# Substitutions in a minibinder against a DUF4363 family protein

The target is a DUF4363 family protein from Bacillaceae.

Target sequence: MLKRLFQIMVIMSLITGCSATKETKETFHDQLSQLELSVNTGDWKQAKEQVKKIKKQYDRDLWKMQLLGEDNVYDMIPTSINQLKAAVKTQNRDEIIKQMETIKSYLSAIFGNQNK

Starting minibinder: DNEEEIIIAILSILARIAKKLIKEIAEILEEAERNGESEESERRIEELLEKLIITLQLIFYIAKQA

Structure prediction before any mutation:
């Protein structure tokens, strides 16, 4: 009984810590904002590099999303990143905005809306 | 580069294992709530919880090294 309660408390503390990881959500939002800035200023070389950074950040944080989120949500993020990469390559501003908002929506579903 | 990719892959595998353990524990607890607890279900939960704690500890240890 006591051992099981302690094990559950440890697991819940670990999961809660991951789900409340404000730094992860903020890092992705900062990188998306930097991409938006590069697009708005017409710096397409920097925009391409920023998409690479976003993909790398996703790879680094995937384990957190796997613990916290549903497979049907976090598995869609790579698809959106690939579409974002293509949109930057063709300088399609409308598609870039669409994919950025889609990625933000997936992140909110996984990590929750901490802004409120 | 190769070291970071290996660490990322290991963390992903361990997280997938941890998620599966969490789901299995939840299923046993739901069945026990409906059908009553048994000595076998309690033993199985303890075994799964021990594996989950070890898996999570390893995840955080490896993640801290990156």
């Amino acid at each position: 009984m006591l051992k099981r309660l302690f094990q559950i408390m440890v697991i819940m503390s670990l999961i809660t810590g991951c789900s409340a990881t404000k730094e992860t959500k903020e890092t992705f939002h900062d990188q998306l904002s930097q991409l938006e800035l590069s697009v708005n200023t017409g710096d397409w070389k920097q925009a391409k590099e920023q998409v690479k950074k976003i993909k790398k950040q996703y790879d680094r944080d995937l384990w957190k999303m796997q613990l916290l989120g549903e497979d049907n949500v976090y598995d869609m993020i790579p698809t959106s990143i690939n579409q974002l990469k293509a949109a930057v390559k063709t300088q399609n501003r409308d598609e870039i905005i669409k994919q950025m908002e889609t990625i933000k929506s997936y992140l909110s579903a996984i990590f929750g809306n901490q802004n409120k | 580069d190769n070291e970071e990719e290996i660490i990322i892959a290991i963390l992903s595998i361990l997280a997938r294992i941890a998620k599966k353990l969490i789901k299995e524990i939840a299923e046993i607890l739901e069945e026990a709530e409906r059908n009553g607890e048994s000595e076998e279900s309690e033993r199985r939960i303890e075994e799964l919880l021990e594996k989950l704690i070890i898996t999570l500890q390893l995840i955080f240890y490896i993640a801290k090294q990156a």

All structures and binding outcomes here are computed predictions, not measurements.

## Round 1: S12W

The starting design is the first incumbent, meaning the best so far. Its Ser12, in helix 1, hydrogen-bonds to target Gln66. What is the expected effect of S12W on binding?

Prediction: Binding should diminish, so the incumbent stays. The variant has no reliable modelled placement. Tryptophan removes the hydroxyl and probably crowds a site suited to a small polar residue.

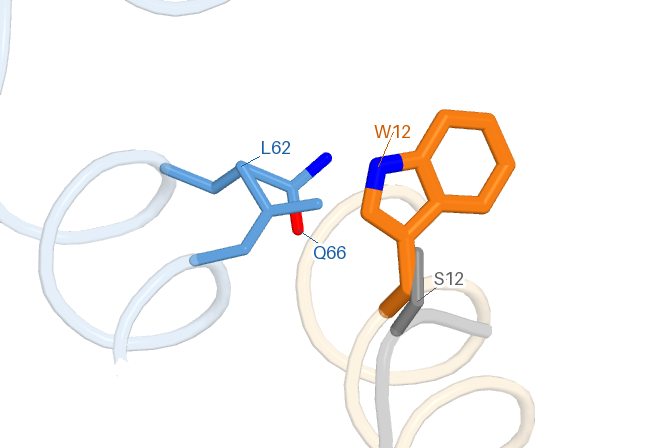
S12W near target Leu62 and Gln66, with the old side chain gray, the new one orange and target residues blue. Here and below, any dashes link polar atoms that lie close in one sampled model; a bond that most other predictions lack is treated as absent in the text.

## Round 2: E42D/E46Y

In binder helix 2, Glu42 rests against target Arg4, while Glu46 has no steady partner. Would E42D/E46Y make a stronger or weaker candidate?

Prediction: Weaker, it seems, and its docking is uncertain. Shortening one acid and removing another may make this patch less attractive to the arginine.

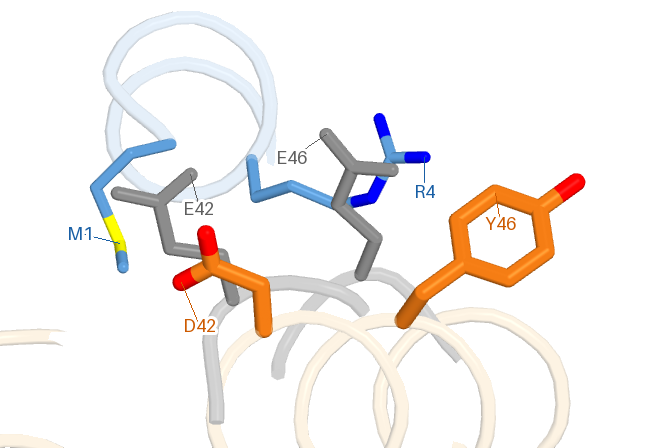
E42D/E46Y near target Met1 and Arg4.

## Round 3: E4D/I8K/E50K/A63M

Binder Glu4 and Glu50 form salt bridges with target Arg60 and Lys3, respectively. Binder Ile8 touches target Asp59 and Arg60, and binder Ala63 meets target Trp63. True or false: E4D/I8K/E50K/A63M is predicted to bind less tightly than the incumbent.

Prediction: True, by a large margin, with no dependable binding arrangement. Both new lysines could face positive target residues, though no single substitution can be blamed.

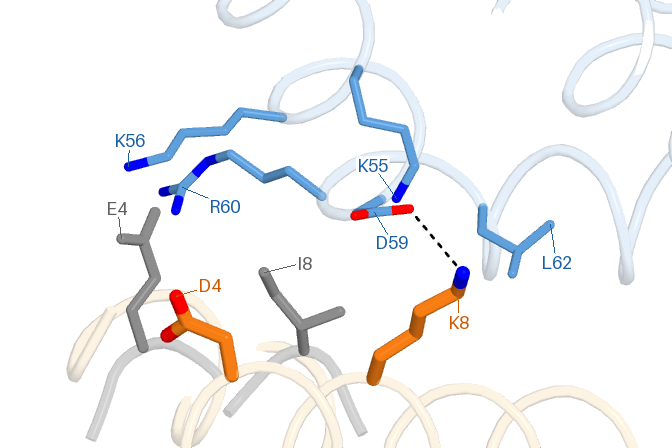
E4D and I8K near target Lys56, Asp59 and Arg60.

## Round 4: S12P

Binder Ser12 offers its hydroxyl to target Gln66. Should S12P help the binder stick?

Prediction: No, modelled binding is far worse and the placement unreliable. Like tryptophan, proline lacks the hydroxyl. It also has no backbone NH and may distort the middle of helix 1.

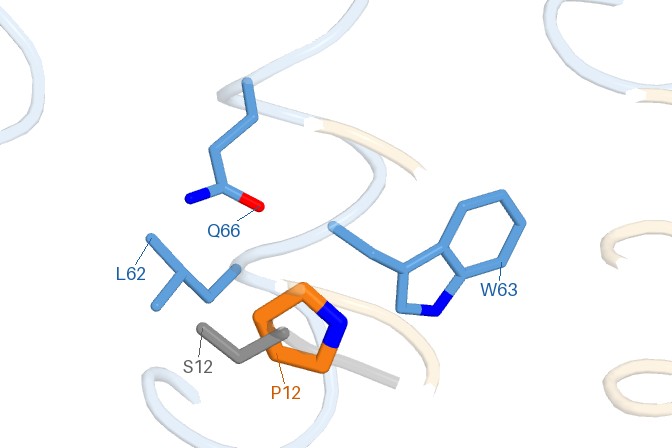
S12P near target Leu62, Trp63 and Gln66.

## Round 5: A15E/K19R/I22V/I53Y

Binder Ala15 nestles against target Trp63, Gln66 and Leu67, and binder Lys19 hydrogen-bonds to the target backbone at Gln66 and Gly69. Binder Ile22 has no steady partner, while binder Ile53 touches target Gln7 and Ile11. How is A15E/K19R/I22V/I53Y expected to affect binding?

Prediction: It should diminish greatly, and no convincing complex emerges. Burying a charge at position 15 or adding bulk at 53 could each be costly.

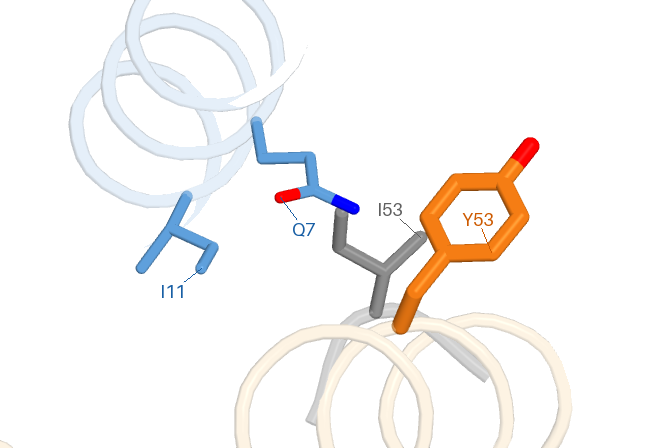
I53Y near target Gln7 and Ile11, with the variant laid onto the earlier design's pose.

## Round 6: A15V

The methyl group of binder Ala15 sits among target Trp63, Gln66 and Leu67. Is A15V a stronger or weaker candidate?

Prediction: Much weaker, it seems, with no trustworthy placement. Valine is also nonpolar, so the likely problem is its larger, branched shape, which fits tight spaces and helices less well.

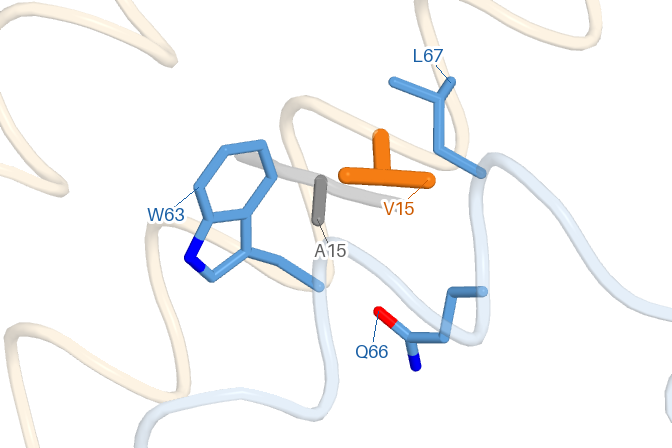
A15V near target Trp63, Gln66 and Leu67.

## Round 7: E46S

Binder Glu46 makes no lasting target contact. True or false: E46S loosens predicted binding.

Prediction: False; modelled binding is roughly equal, and the incumbent stays. Serine only grazes target Gln7, so apparently little is lost or gained.

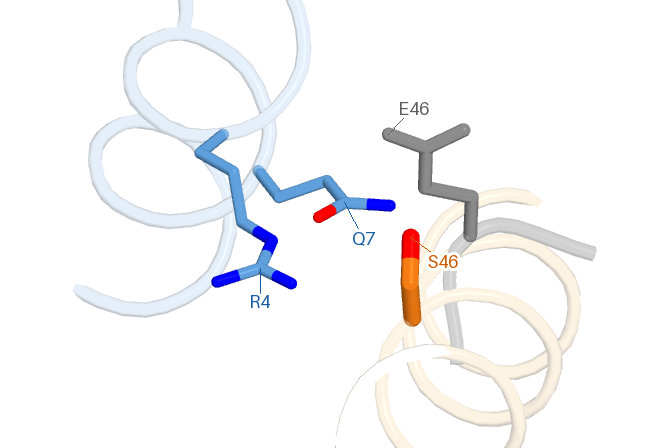
E46S near target Arg4 and Gln7.

## Round 8: E4Y/E46W/L49F/F60Q

Binder Glu4 pairs with target Arg60, binder Glu46 is unpartnered, and binder Leu49 meets target Gln7. Binder Phe60 lies against target Leu14, Cys18 and Trp63. Does E4Y/E46W/L49F/F60Q improve predicted binding?

Prediction: No, it looks far worse, and the docking is unresolved. Losing the salt bridge or accommodating three new aromatic side chains may be responsible, but the effects cannot be separated.

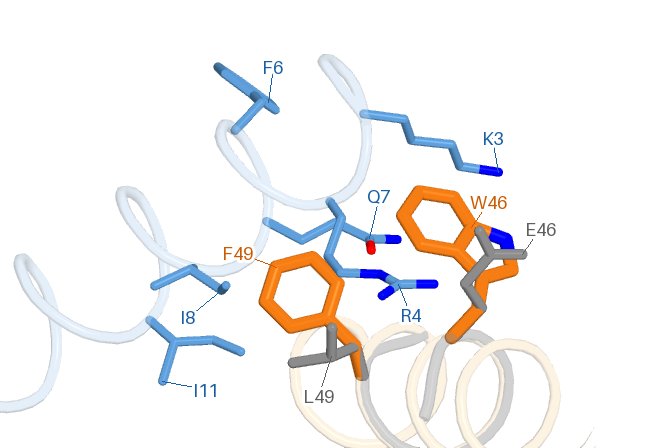
E46W and L49F near target Arg4, Gln7 and Ile11, with the variant laid onto the earlier design's pose.

## Round 9: L56Q

Leu56, in binder helix 2, contacts target Ile11 and Leu14. What should L56Q do to binding?

Prediction: It is expected to diminish it sharply, leaving no credible placement. A polar amide probably pays to shed water here without finding hydrogen-bond partners among these hydrocarbon side chains.

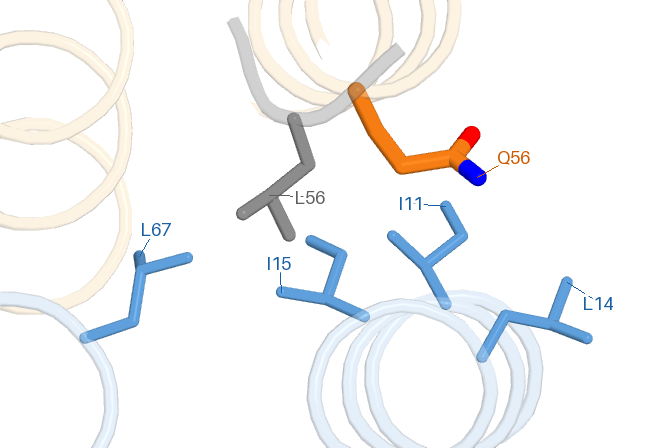
L56Q near target Ile11, Leu14, Ile15 and Leu67.

## Round 10: A15T/K19I/E42R/E46K

Binder Ala15 and Lys19 engage the target stretch from Trp63 to Gly69. Binder Glu42 touches target Arg4, and binder Glu46 is free. Would A15T/K19I/E42R/E46K be stronger or weaker?

Prediction: Far weaker, it seems, and its position is uncertain. Threonine branches like valine, isoleucine cannot replace lysine's hydrogen bonds, and the new positive charges may repel target Arg4. Any of these could contribute.

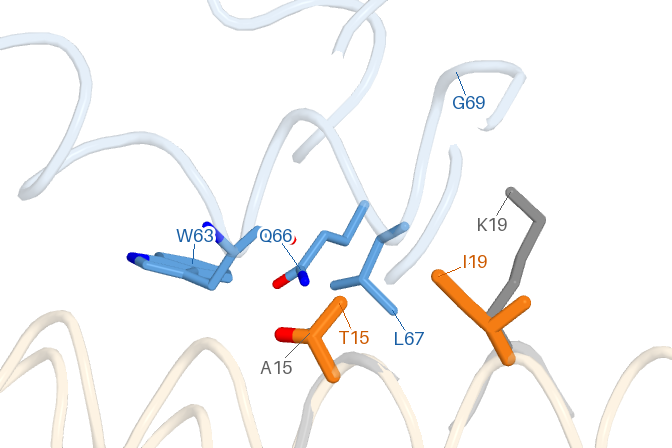
A15T and K19I near target Trp63, Gln66, Leu67 and Gly69, with the variant laid onto the earlier design's pose.

## Round 11: A15M/I59L

Binder Ala15 and Ile59 both touch target Trp63, one from each helix. True or false: A15M/I59L should bind less tightly than the incumbent.

Prediction: True, much less tightly in the model, with no settled arrangement. Methionine is flexible and unbranched, so size may be the common problem at position 15, although I59L could share the blame.

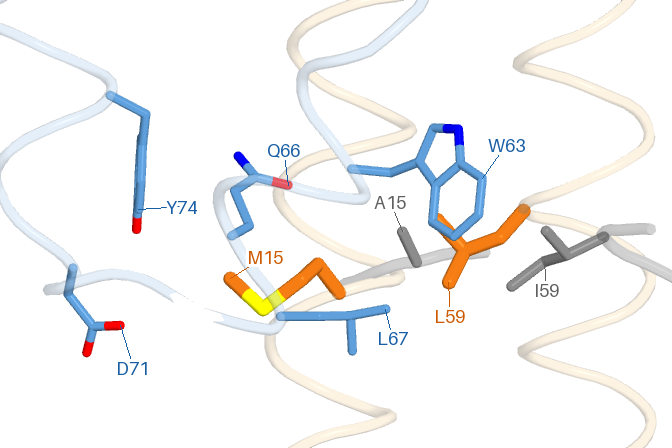
A15M/I59L near target Trp63, Gln66, Leu67 and Tyr74.

## Round 12: E4I/A63V

Binder Glu4 forms a salt bridge with target Arg60, and binder Ala63 adjoins target Trp63. Is E4I/A63V expected to make the binder stick better?

Prediction: No, modelled binding is much worse and the placement doubtful. Isoleucine cannot make the salt bridge, and valine may crowd the tryptophan ring. Neither substitution is tested alone.

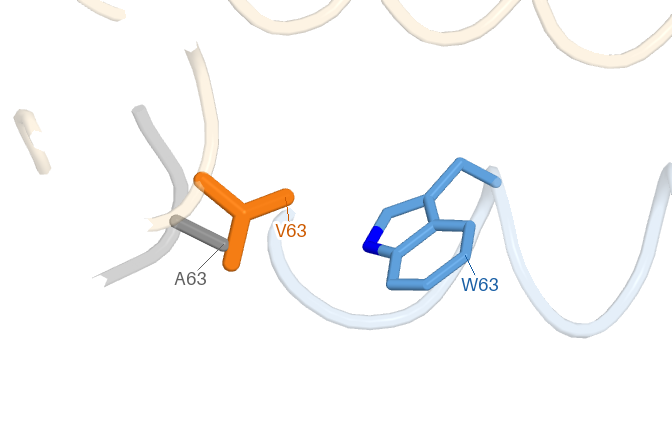
A63V beside target Trp63.

## Round 13: E46D

The incumbent is still the starting design, whose Glu46 has no steady target partner. What is the expected effect of E46D?

Prediction: It should enhance binding, and the variant becomes the incumbent. Binder Asp46 forms a salt bridge with target Arg4, which also gains a salt bridge with binder Glu42 and a contact with binder Leu49. The shorter acid probably positions its charge better than glutamate does, while serine has no charge to offer.

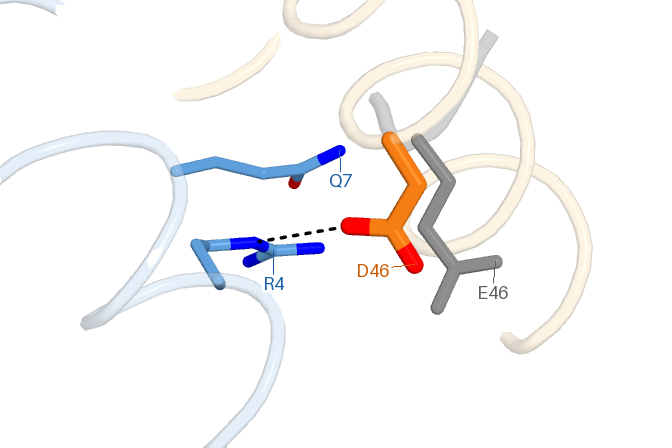
E46D near target Arg4 and Gln7.

## Round 14: I8Y/L52I

Binder Ile8 lies against target Asp59 and Arg60, and binder Leu52 against target Ile11. Does I8Y/L52I make a stronger or weaker candidate?

Prediction: Stronger, it seems, and both substitutions join E46D in the incumbent. Binder Tyr8 rests on target Arg60, while binder Ile52 keeps the contact with target Ile11. An aromatic ring can stack favorably with arginine, a plausible source of the gain, though the two changes are not separated.

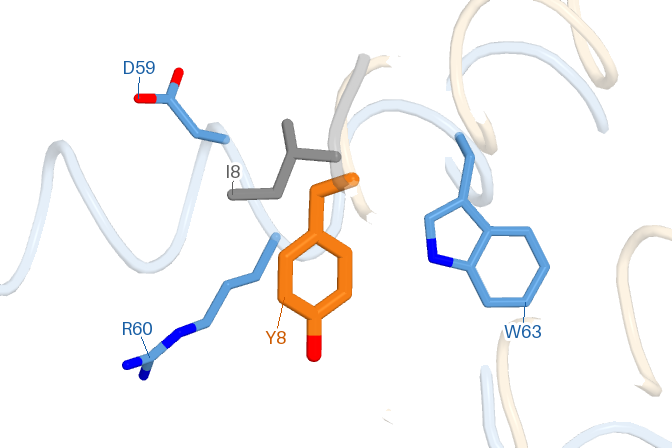
I8Y near target Asp59, Arg60 and Trp63.

## Round 15: A15V/Q57N

Binder Ala15 still meets target Trp63, Gln66 and Leu67, while binder Gln57 skims target Leu14. True or false: A15V/Q57N weakens predicted binding.

Prediction: True, and greatly. Both new residues keep the old partners. Binder Lys19 gains a contact with target Gln66, but binder Leu56 loses one with target Leu67. These small shifts hardly explain the drop, though round 6 points to the valine, which may wedge the surfaces apart.

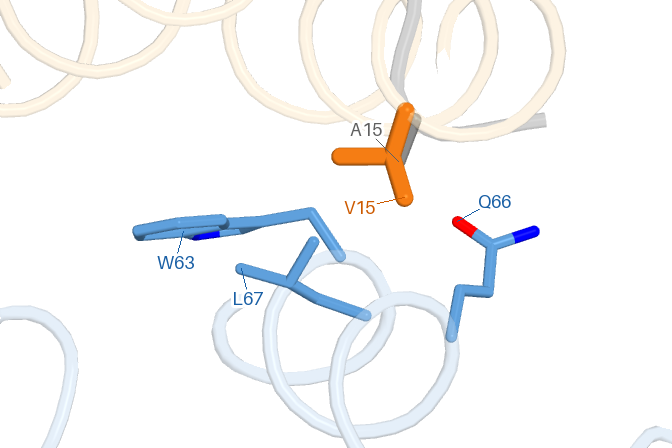
A15V among target Trp63, Gln66 and Leu67.

## Round 16: R16L/D46E/I59G/F60T

Binder Arg16 brushes target Gln66, and binder Asp46 pairs with target Arg4. Binder Ile59 and Phe60 touch target Trp63, with Phe60 also reaching target Leu14 and Cys18. Should R16L/D46E/I59G/F60T improve binding?

Prediction: No, it looks far worse, with no reliable docking. D46E undoes an earlier gain, and glycine and threonine remove nonpolar surface and may loosen helix 2.

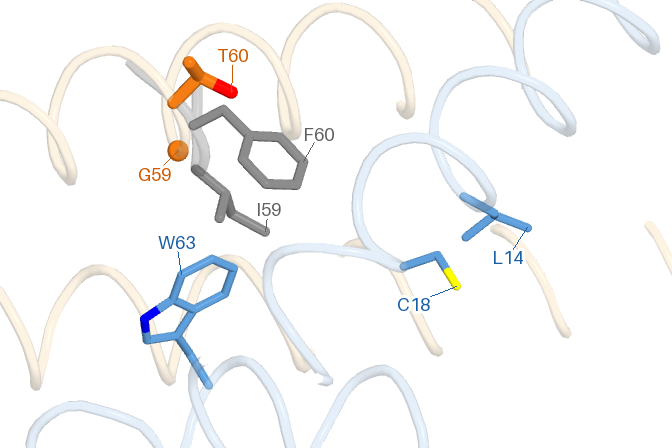
I59G and F60T near target Leu14, Cys18 and Trp63.

## Round 17: E42I/I52L/F60Q/A66V

Binder Glu42 holds target Arg4 through a salt bridge and a backbone hydrogen bond. Binder Ile52 touches target Ile11, and binder Phe60 meets target Leu14, Cys18 and Trp63. The binder's terminal Ala66 has no steady partner. What effect is expected from E42I/I52L/F60Q/A66V?

Prediction: Binding should be enhanced, and this variant becomes the incumbent. None of the four new residues contacts the target steadily. Binder Ile53 also loses target Val10, and binder Leu56 loses target Leu67, so the contacts do not explain the gain. F60Q also appears in round 8, which shows how little a combined result says about one substitution.

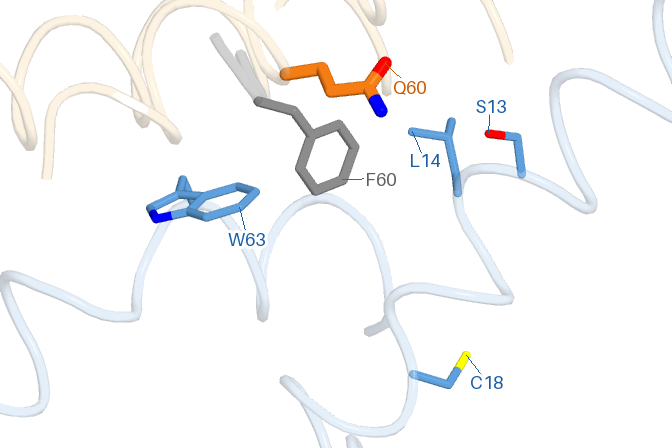
F60Q near target Ser13, Leu14, Cys18 and Trp63.

## Round 18: R16P/E39K

Binder Arg16 lightly touches target Gln66, and binder Glu39, in helix 2, has no steady partner. Would R16P/E39K be a stronger or weaker candidate?

Prediction: Weaker, it seems, so the incumbent stays. Binder Pro16 leans on target Gln66, and binder Lys39 remains unpartnered. Binder Lys19 gains a hydrogen bond to the backbone of target Leu67, and binder Leu49 and Leu52 reach target Ile11. However, binder Ser12 loses its hydrogen bond to target Gln66, perhaps because proline distorts helix 1.

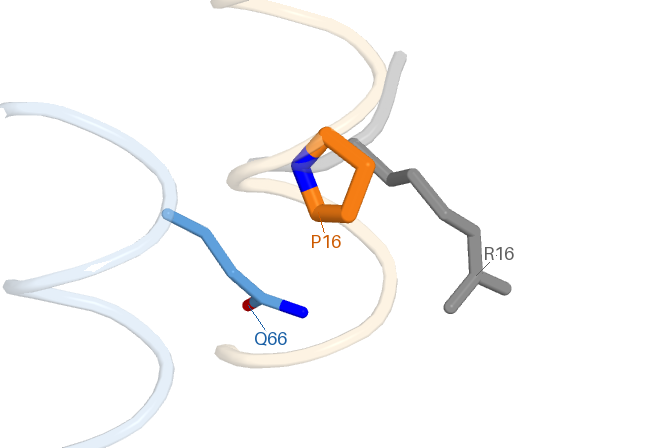
R16P beside target Gln66.

## The resulting design

The best design comes from round 17 and carries I8Y/E42I/E46D/F60Q/A66V, with position 52 back to leucine. It is predicted to bind far better than the start, through a confidently modelled interface.

Final sequence: DNEEEIIYAILSILARIAKKLIKEIAEILEEAERNGESEESIRRIDELLEKLIITLQLIQYIAKQV

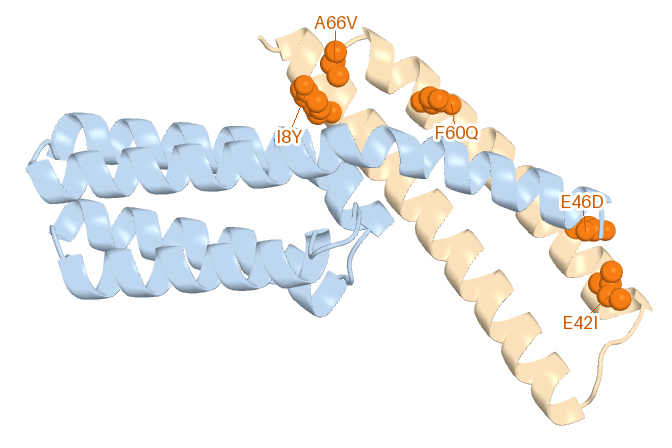
The final complex, with the target pale blue, the binder pale orange and side chains that differ from the start as orange spheres.

## What this target wants from a binder

The predictions favor a close nonpolar fit around target Trp63, supplied by binder Leu11, Ala15, Ile59 and Ala63. Position 15 should stay small, since every larger residue tried there accompanies a large predicted loss. Alongside, the modelled interface uses binder Ser12 to hydrogen-bond to target Gln66, and binder Lys19 to reach the target backbone at Gln66 and Gly69.

Target Arg60 appears to suit acids and an aromatic ring: binder Glu4 and Glu5 form salt bridges with it, and binder Tyr8 lies against it. On helix 2, Ile53 meets target Gln7. The predictions also favor leucine over glutamine at binder position 56 and aspartate at 46, although neither is among the final design's main contacts. Binder Glu42 and Phe60 appear replaceable, at least in combination.

The changes to avoid, by these predictions, are bulk at binder positions 12 and 15, proline within helix 1 and a polar residue at 56. Positive charges facing the target's basic residues also look unfavorable, though that evidence comes only from combined substitutions.